Engineer: This site on the UspA domain-containing protein from Actinomycetes combines a strand offering backbone hydrogen bonds, a partly greasy helix and several arginines. How does one small binder satisfy all three?

The target is: MSVAVAVTDSPEGRTALDSAAAEARALDTGLLLINLTLHDLTDDEIPRDLEVTLINRSGRGDRDPVAAVIDELHDHAEVGRLVLGVRSRSRVGKVLLGSVAQRLILRSPVPVLTVRVNRSGA

The 68-residue starting minibinder is: SNWRILFVNGPGGPVELAVDENLNALLNPEYQGKYYEMTEELAEREDELTPDERIFLEIIADVMDAAQ

Predicted structure:
């Protein structure tokens, strides 16, 4: 069972990638890296100790990013988990519909692990 | 990591949410729409939430805010 991660160009995207890589190492499995940034990832951004399948958005650049991720999950049946980074909020009760993360959680065929930046007491 | 299961009662029955000590959360496709349905109900009664309901609301609100 492999791990997938959807990576944005943000601190939460980096946290998601790091967490997904750690999980893939613990499971001794490959990583499906879905790059949602506007840039190619650099060599030091791609885990070199794992079997990484890199999907760049440019090959699917005319598609909704949510649809692109869901299609990749269907195309890679070995993937059993999707990792996403989320930002911590200071206020409960504000709900913003239609976010990419929200739409992925509603549509994902596999469990979604949400990971956070700076949750430990800071 | 130490994972535990939050159980939160909703209109369609209990919803489970696995969380760790850093409030990373594993969301199960079985409950997809229920996460958001419960968030609306819990947000309406913020002052009356159990500790588990409060954690649940915080986690799902973070997910909803991630696109900003």
């Amino acid at each position: 069972m492999s791990v997938a991660v959807a990576v944005t160009d943000s601190p939460e995207g980096r946290t998601a990638l790091d967490s997904a890589a750690a999980e893939a190492r613990a499971l001794d499995t490959g990583l499906l890296l879905i790059n949602l940034t506007l840039h190619d990832l650099t060599d030091d951004e791609i885990p070199r100790d794992l079997e990484v399948t890199l999907i760049n958005r440019s090959g699917r650049g005319d598609r909704d990013p949510v649809a692109a991720v869901i299609d990749e999950l269907h195309d890679h049946a070995e993937v059993g988990r999707l990792v996403l980074g989320v930002r911590s909020r200071s206020r409960v009760g504000k709900v913003l519909l239609g976010s990419v993360a929200q739409r992925l959680i509603l549509r994902s065929p596999v469990p979604v692990l949400t990971v956070r930046v700076n949750r430990s007491g800071a | 990591s130490n994972w535990r299961i939050l159980f939160v009662n909703g209109p369609g029955g209990p919803v489970e949410l696995a969380v760790d000590e850093n409030l990373n959360a594993l969301l199960n496709p079985e409950y997809q729409g229920k996460y958001y349905e419960m968030t609306e109900e819990l947000a309406e009664r913020e002052d009356e939430l159990t500790p588990d309901e409060r954690i649940f609301l915080e986690i799902i609100a973070d997910v909803m805010d991630a696109a900003q």

Analyst: It pairs its third strand with the target's strand around V112 and T114, and sets its second helix against the target's helix and nearby loops. All structures and binding changes here are computed, not measured.

Engineer: Y36, in the binder's first helix, only grazes target Q102. Is Y36F likely to make the binder stickier?

Analyst: Yes, it is predicted to be much stickier, and it is kept. F36 packs against target Q102, I105 and L106. Losing the hydroxyl probably lets the ring settle onto this largely nonpolar patch.

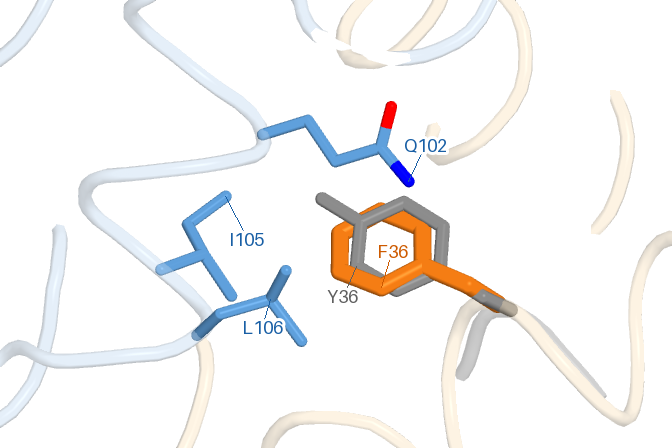
Y36F beside target Q102, I105 and L106, with the old side chain gray, the new one orange and target residues blue. Only one of the repeated predictions is pictured each time, with dashes for its possible hydrogen bonds; the discussion ignores those that don't recur across predictions.

Engineer: D62, in the binder's second helix, touches target S88 and forms a salt bridge with R116. If I introduce D62Q, does binding go down?

Analyst: Yes, predicted binding drops, so D62 stays. The binder shifts, and Q62 hydrogen-bonds to the backbone of target V95 and L97. Those bonds apparently cannot replace the charge pair.

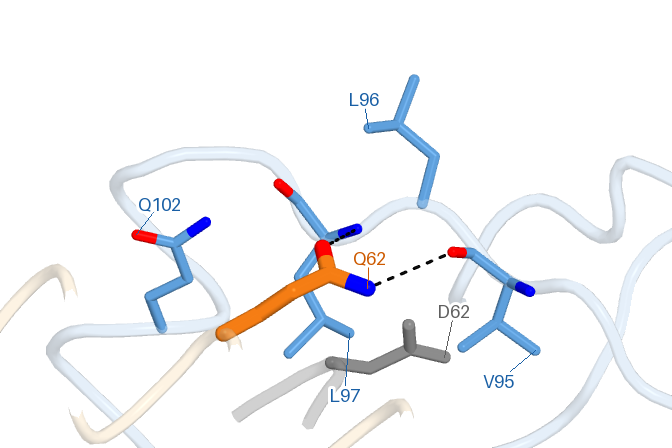
D62Q near target V95, L96, L97 and Q102, with the old binder laid onto the new pose.

Engineer: In the same helix, L57 rests against target V92. Does L57F weaken or strengthen binding?

Analyst: It strengthens predicted binding and joins the best design so far. F57 has no lasting target contact, so the contacts don't explain the gain.

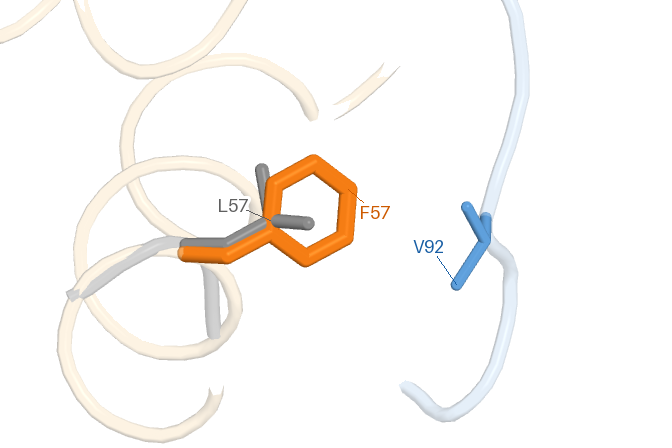
L57F with target V92.

Engineer: Binder N22 brushes target R116, L23 packs and hydrogen-bonds with it, and Q32 bonds to the backbone of target L106 and S108. Do N22Y, L23Y and Q32Y together compromise recognition?

Analyst: Yes, predicted recognition suffers badly, and the variant is dropped. It has no reliable binding arrangement, and no single tyrosine can be blamed.

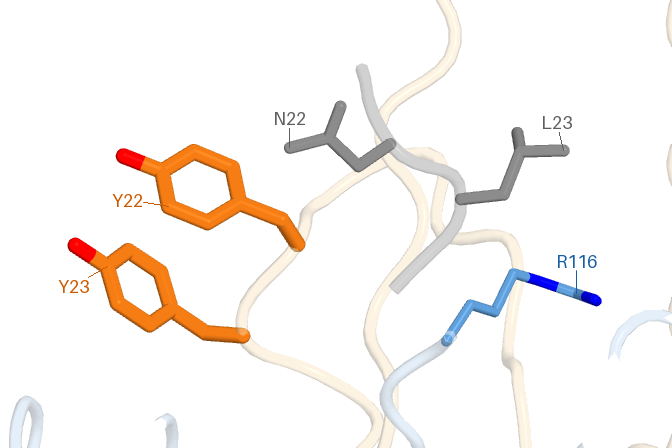
L23Y and N22Y near target R116, with the variant laid onto the earlier design's pose.

Engineer: A25, in the binder's pairing strand, hydrogen-bonds through its backbone to target T114. Is A25L likely to be stickier?

Analyst: No, it is predicted to be far less sticky, so alanine stays. Those bonds survive, but F36 loses target I105 and D62 stops packing against target R116. The extra bulk may disturb how the binder sits.

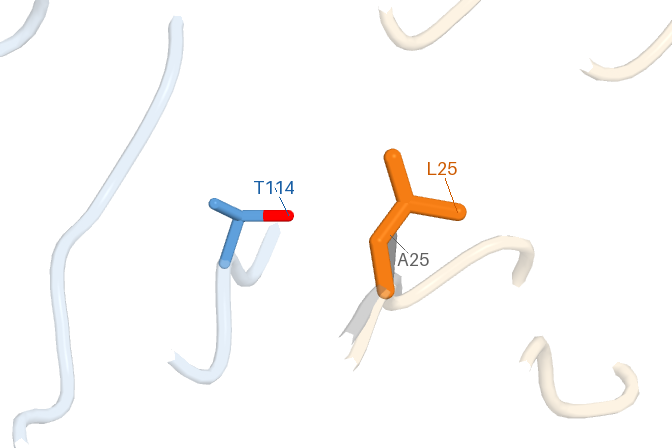
A25L with target T114.

Engineer: In and just after the binder's second helix, E58 grazes target R116, V63 packs against V86, A101, Q102 and I105, and D65 skims R89, R91 and V95. If I introduce E58L, V63I and D65E, does binding go down?

Analyst: Yes, computed binding drops sharply, and none is kept. L58 has no stable contact, I63 adds target T114, and E65 skims target R89 and S90. Crowding or lost negative charge could be responsible, but the mutations aren't separated.

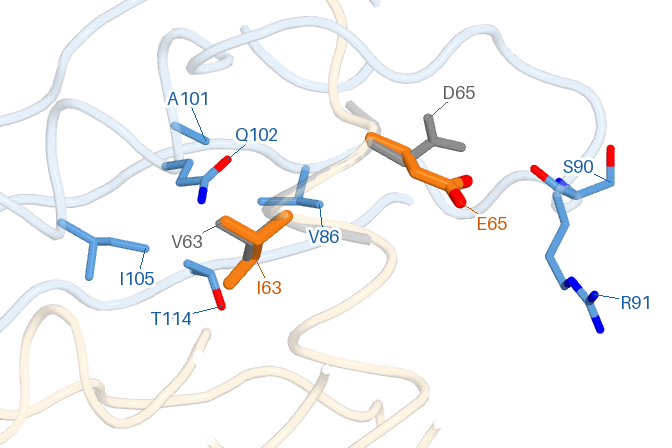
V63I and D65E among target V86, S90, R91, A101, Q102, I105 and T114.

Engineer: The binder's last residue, Q68, lies against target V100. Does Q68K weaken or strengthen binding?

Analyst: It weakens predicted binding and is left out. K68 only brushes target L96. Added positive charge may suit this arginine-rich site poorly.

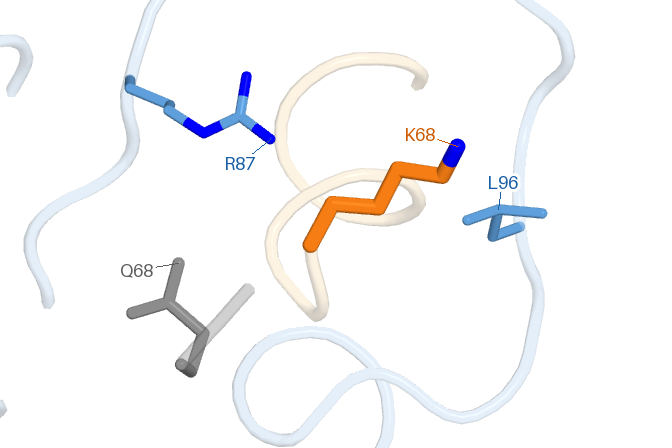
Q68K near target R87 and L96, with the old binder laid onto the new pose.

Engineer: From a binder loop, Q32 hydrogen-bonds to the backbone of target L106 and S108. Does Q32I compromise recognition?

Analyst: Yes, severely in the prediction, so Q32 stays. Isoleucine cannot make those bonds and hardly reaches target I105 and L106, while F36 loses target Q102 and I105. The branched, nonpolar side chain may unsettle neighbouring packing.

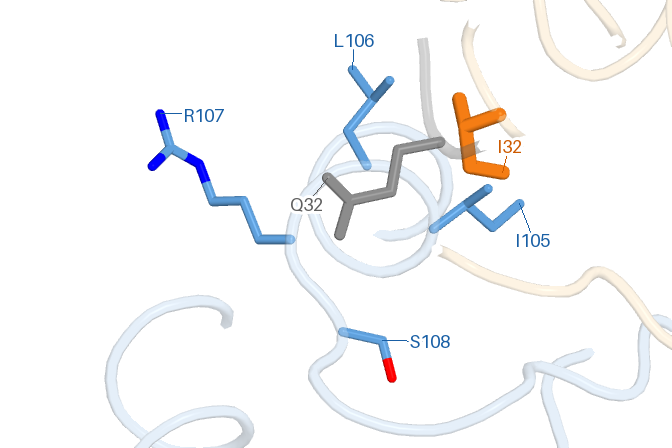
Q32I beside target I105, L106, R107 and S108.

Engineer: M64, in the binder's second helix, leans on target Q102. Is M64K likely to make it stickier?

Analyst: No, it is expected to be much less sticky, and methionine stays. K64 scarcely meets Q102, perhaps because its charged tip favors water over packing.

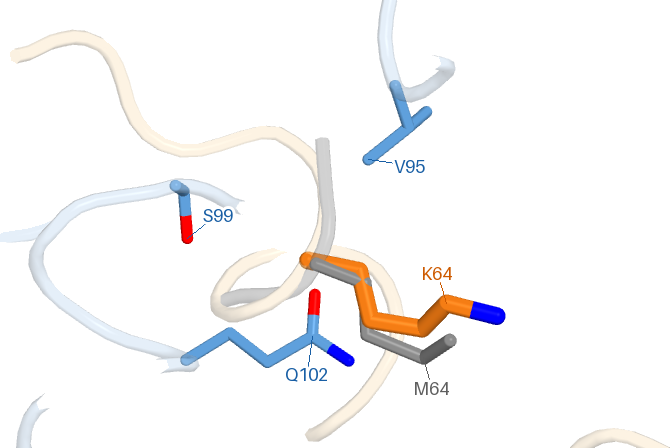
M64K near target V95, S99 and Q102.

Engineer: Binder F7, in the first strand, and T39, in the first helix, make no regular target contact. L27 pairs with the backbone of target V112 and touches I105. If I introduce F7S, L27F and T39Y, does binding go down?

Analyst: No, predicted binding goes up, and all three enter the best design so far. F27 keeps those contacts and adds target T114, S7 makes none, and Y39 grazes target R89. The ring at 27 may fill space better, though its contribution isn't isolated.

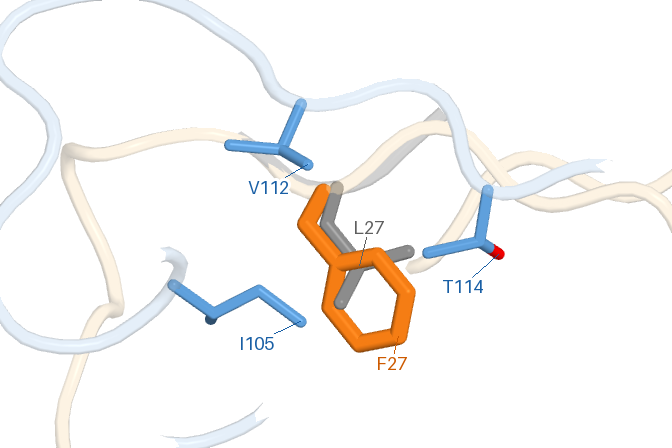
L27F with target I105, V112 and T114.

Engineer: In the binder's helices, G33 skims target L106, F36 covers Q102, I105 and L106, and E58 now forms a salt bridge with R89. Do G33F, F36N and E58W weaken or strengthen binding?

Analyst: They greatly weaken modelled binding and are discarded. None of the new residues holds a target contact. Losing both ring packing and a charge pair is a plausible cause, with the shares unknown.

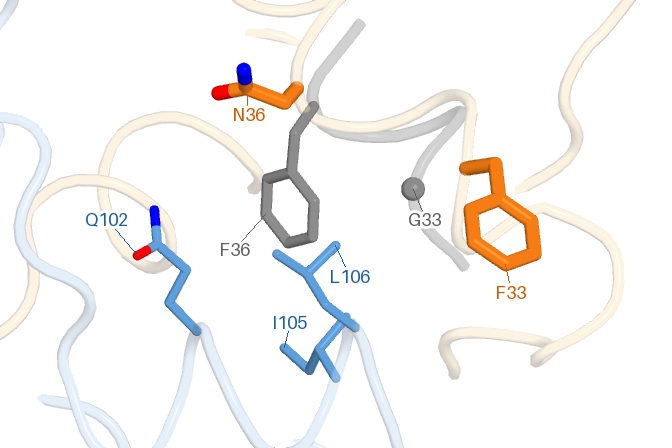
F36N and G33F near target Q102, I105 and L106.

Engineer: Binder Q32 still bonds to target L106 and S108, and now also packs against L106. Does Q32T compromise recognition?

Analyst: No, predicted recognition is about the same, and Q32 is retained. T32 loses the bonds and only brushes L106, so lost bonds alone probably don't explain the isoleucine result. A small polar residue may be easier to accommodate.

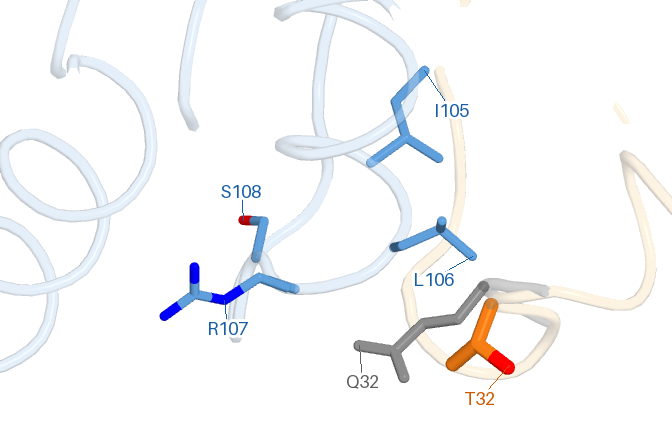
Q32T beside target I105, L106, R107 and S108.

Engineer: Binder M64 now contacts target V95 and Q102. Is M64R likely to be stickier?

Analyst: No, predicted binding is essentially unchanged, so M64 stays. R64 just grazes target S99 and Q102, while E58 switches from target R89 to R91 and Q68 gains target T8 and V100. These shifts may compensate, and positive charge alone cannot explain the lysine result.

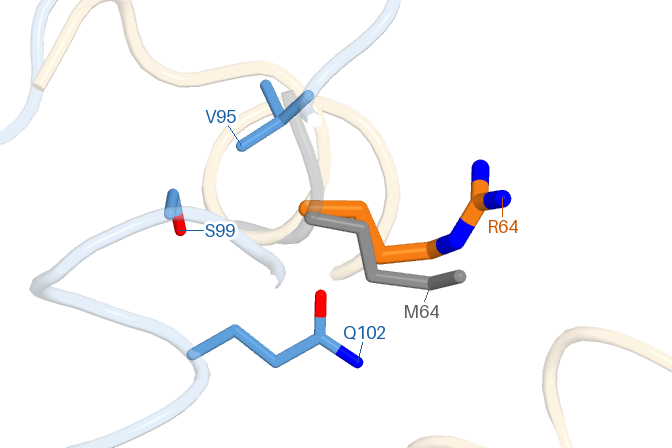
M64R near target V95, S99 and Q102.

Engineer: P29, in a binder loop, sits against target P109, V110 and P111. If I introduce P29M, does binding go down?

Analyst: No, computed binding holds steady, and proline remains. M29 touches the same residues, suggesting that either nonpolar side chain serves.

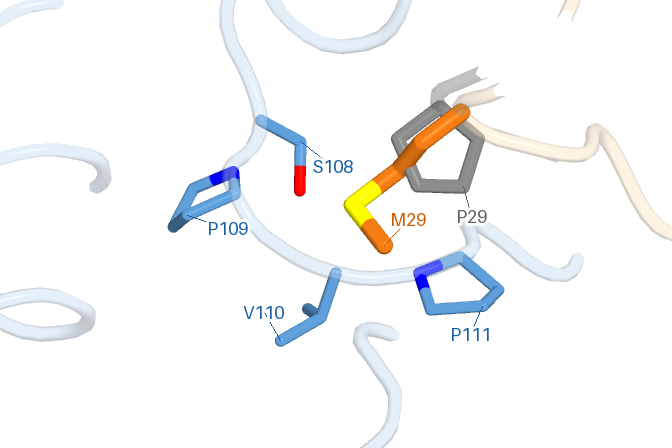
P29M with target S108, P109, V110 and P111.

Engineer: Binder F36 lies across target Q102, I105 and L106. Does F36L weaken or strengthen binding?

Analyst: It weakens predicted binding, so F36 stays. Leucine keeps only L106, and is probably too small to span the patch.

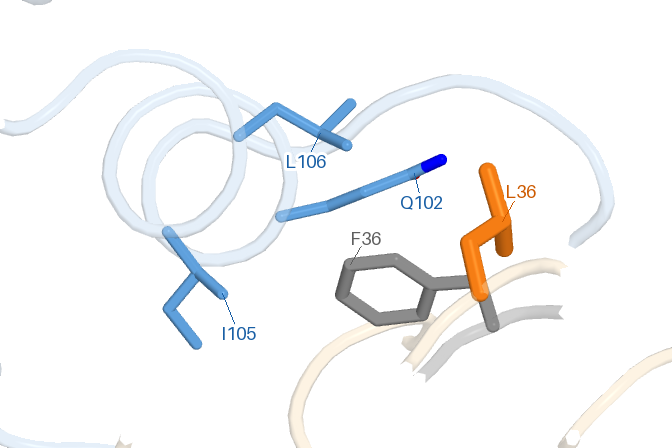
F36L beside target Q102, I105 and L106.

Engineer: N22, in the loop before the binder's pairing strand, lightly touches target R116 and N118. Does N22L compromise recognition?

Analyst: Yes, predicted recognition is far poorer, and N22 stays. No dependable placement emerges, as with the variant containing N22Y. Such light contacts don't explain this, though asparagine may support the loop's shape.

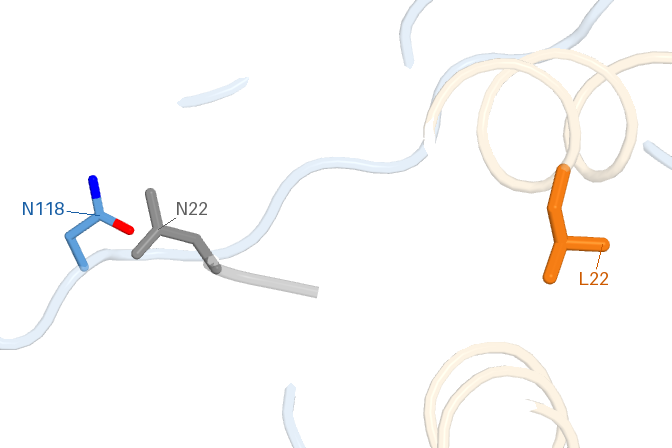
N22L near target N118, with the variant laid onto the earlier design's pose.

Engineer: Which design is best overall?

Analyst: The one carrying F7S, L27F, Y36F, T39Y and L57F. It is predicted to bind far better than the start, with a confidently modelled interface.

Its sequence is: SNWRILSVNGPGGPVELAVDENLNALFNPEYQGKYFEMYEELAEREDELTPDERIFFEIIADVMDAAQ

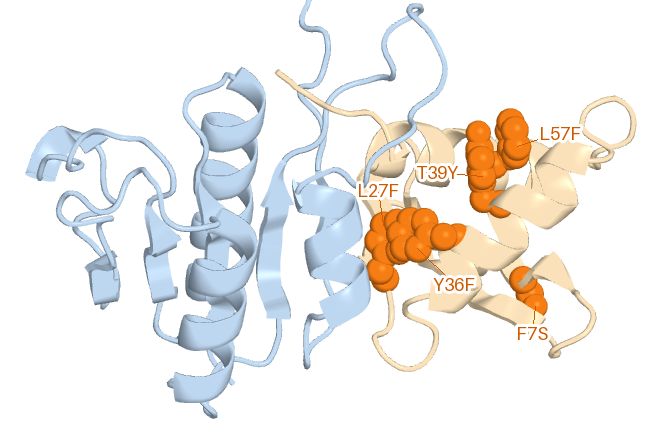
The final complex, with the target pale blue, the binder pale orange and side chains that differ from the start as orange spheres.

Engineer: What does this target want from a binder?

Analyst: The predictions favor a strand paired with target V112 and T114, with small alanine at binder position 25 and asparagine leading in at 22. Around target I105 they favor nonpolar packing from binder F36, F27 and V63. The evidence is clearest at 36, where phenylalanine outdoes both tyrosine and leucine. They also favor acids facing the target's arginines, chiefly D62 against R116, with E58 against R89 less certain. Binder F57 helps for reasons unclear.

There is latitude for glutamine or threonine at binder position 32, proline or methionine at 29, and methionine or arginine at 64. The predictions argue against leucine at 22 or 25, isoleucine at 32, neutral glutamine at 62, and lysine at 64 or 68.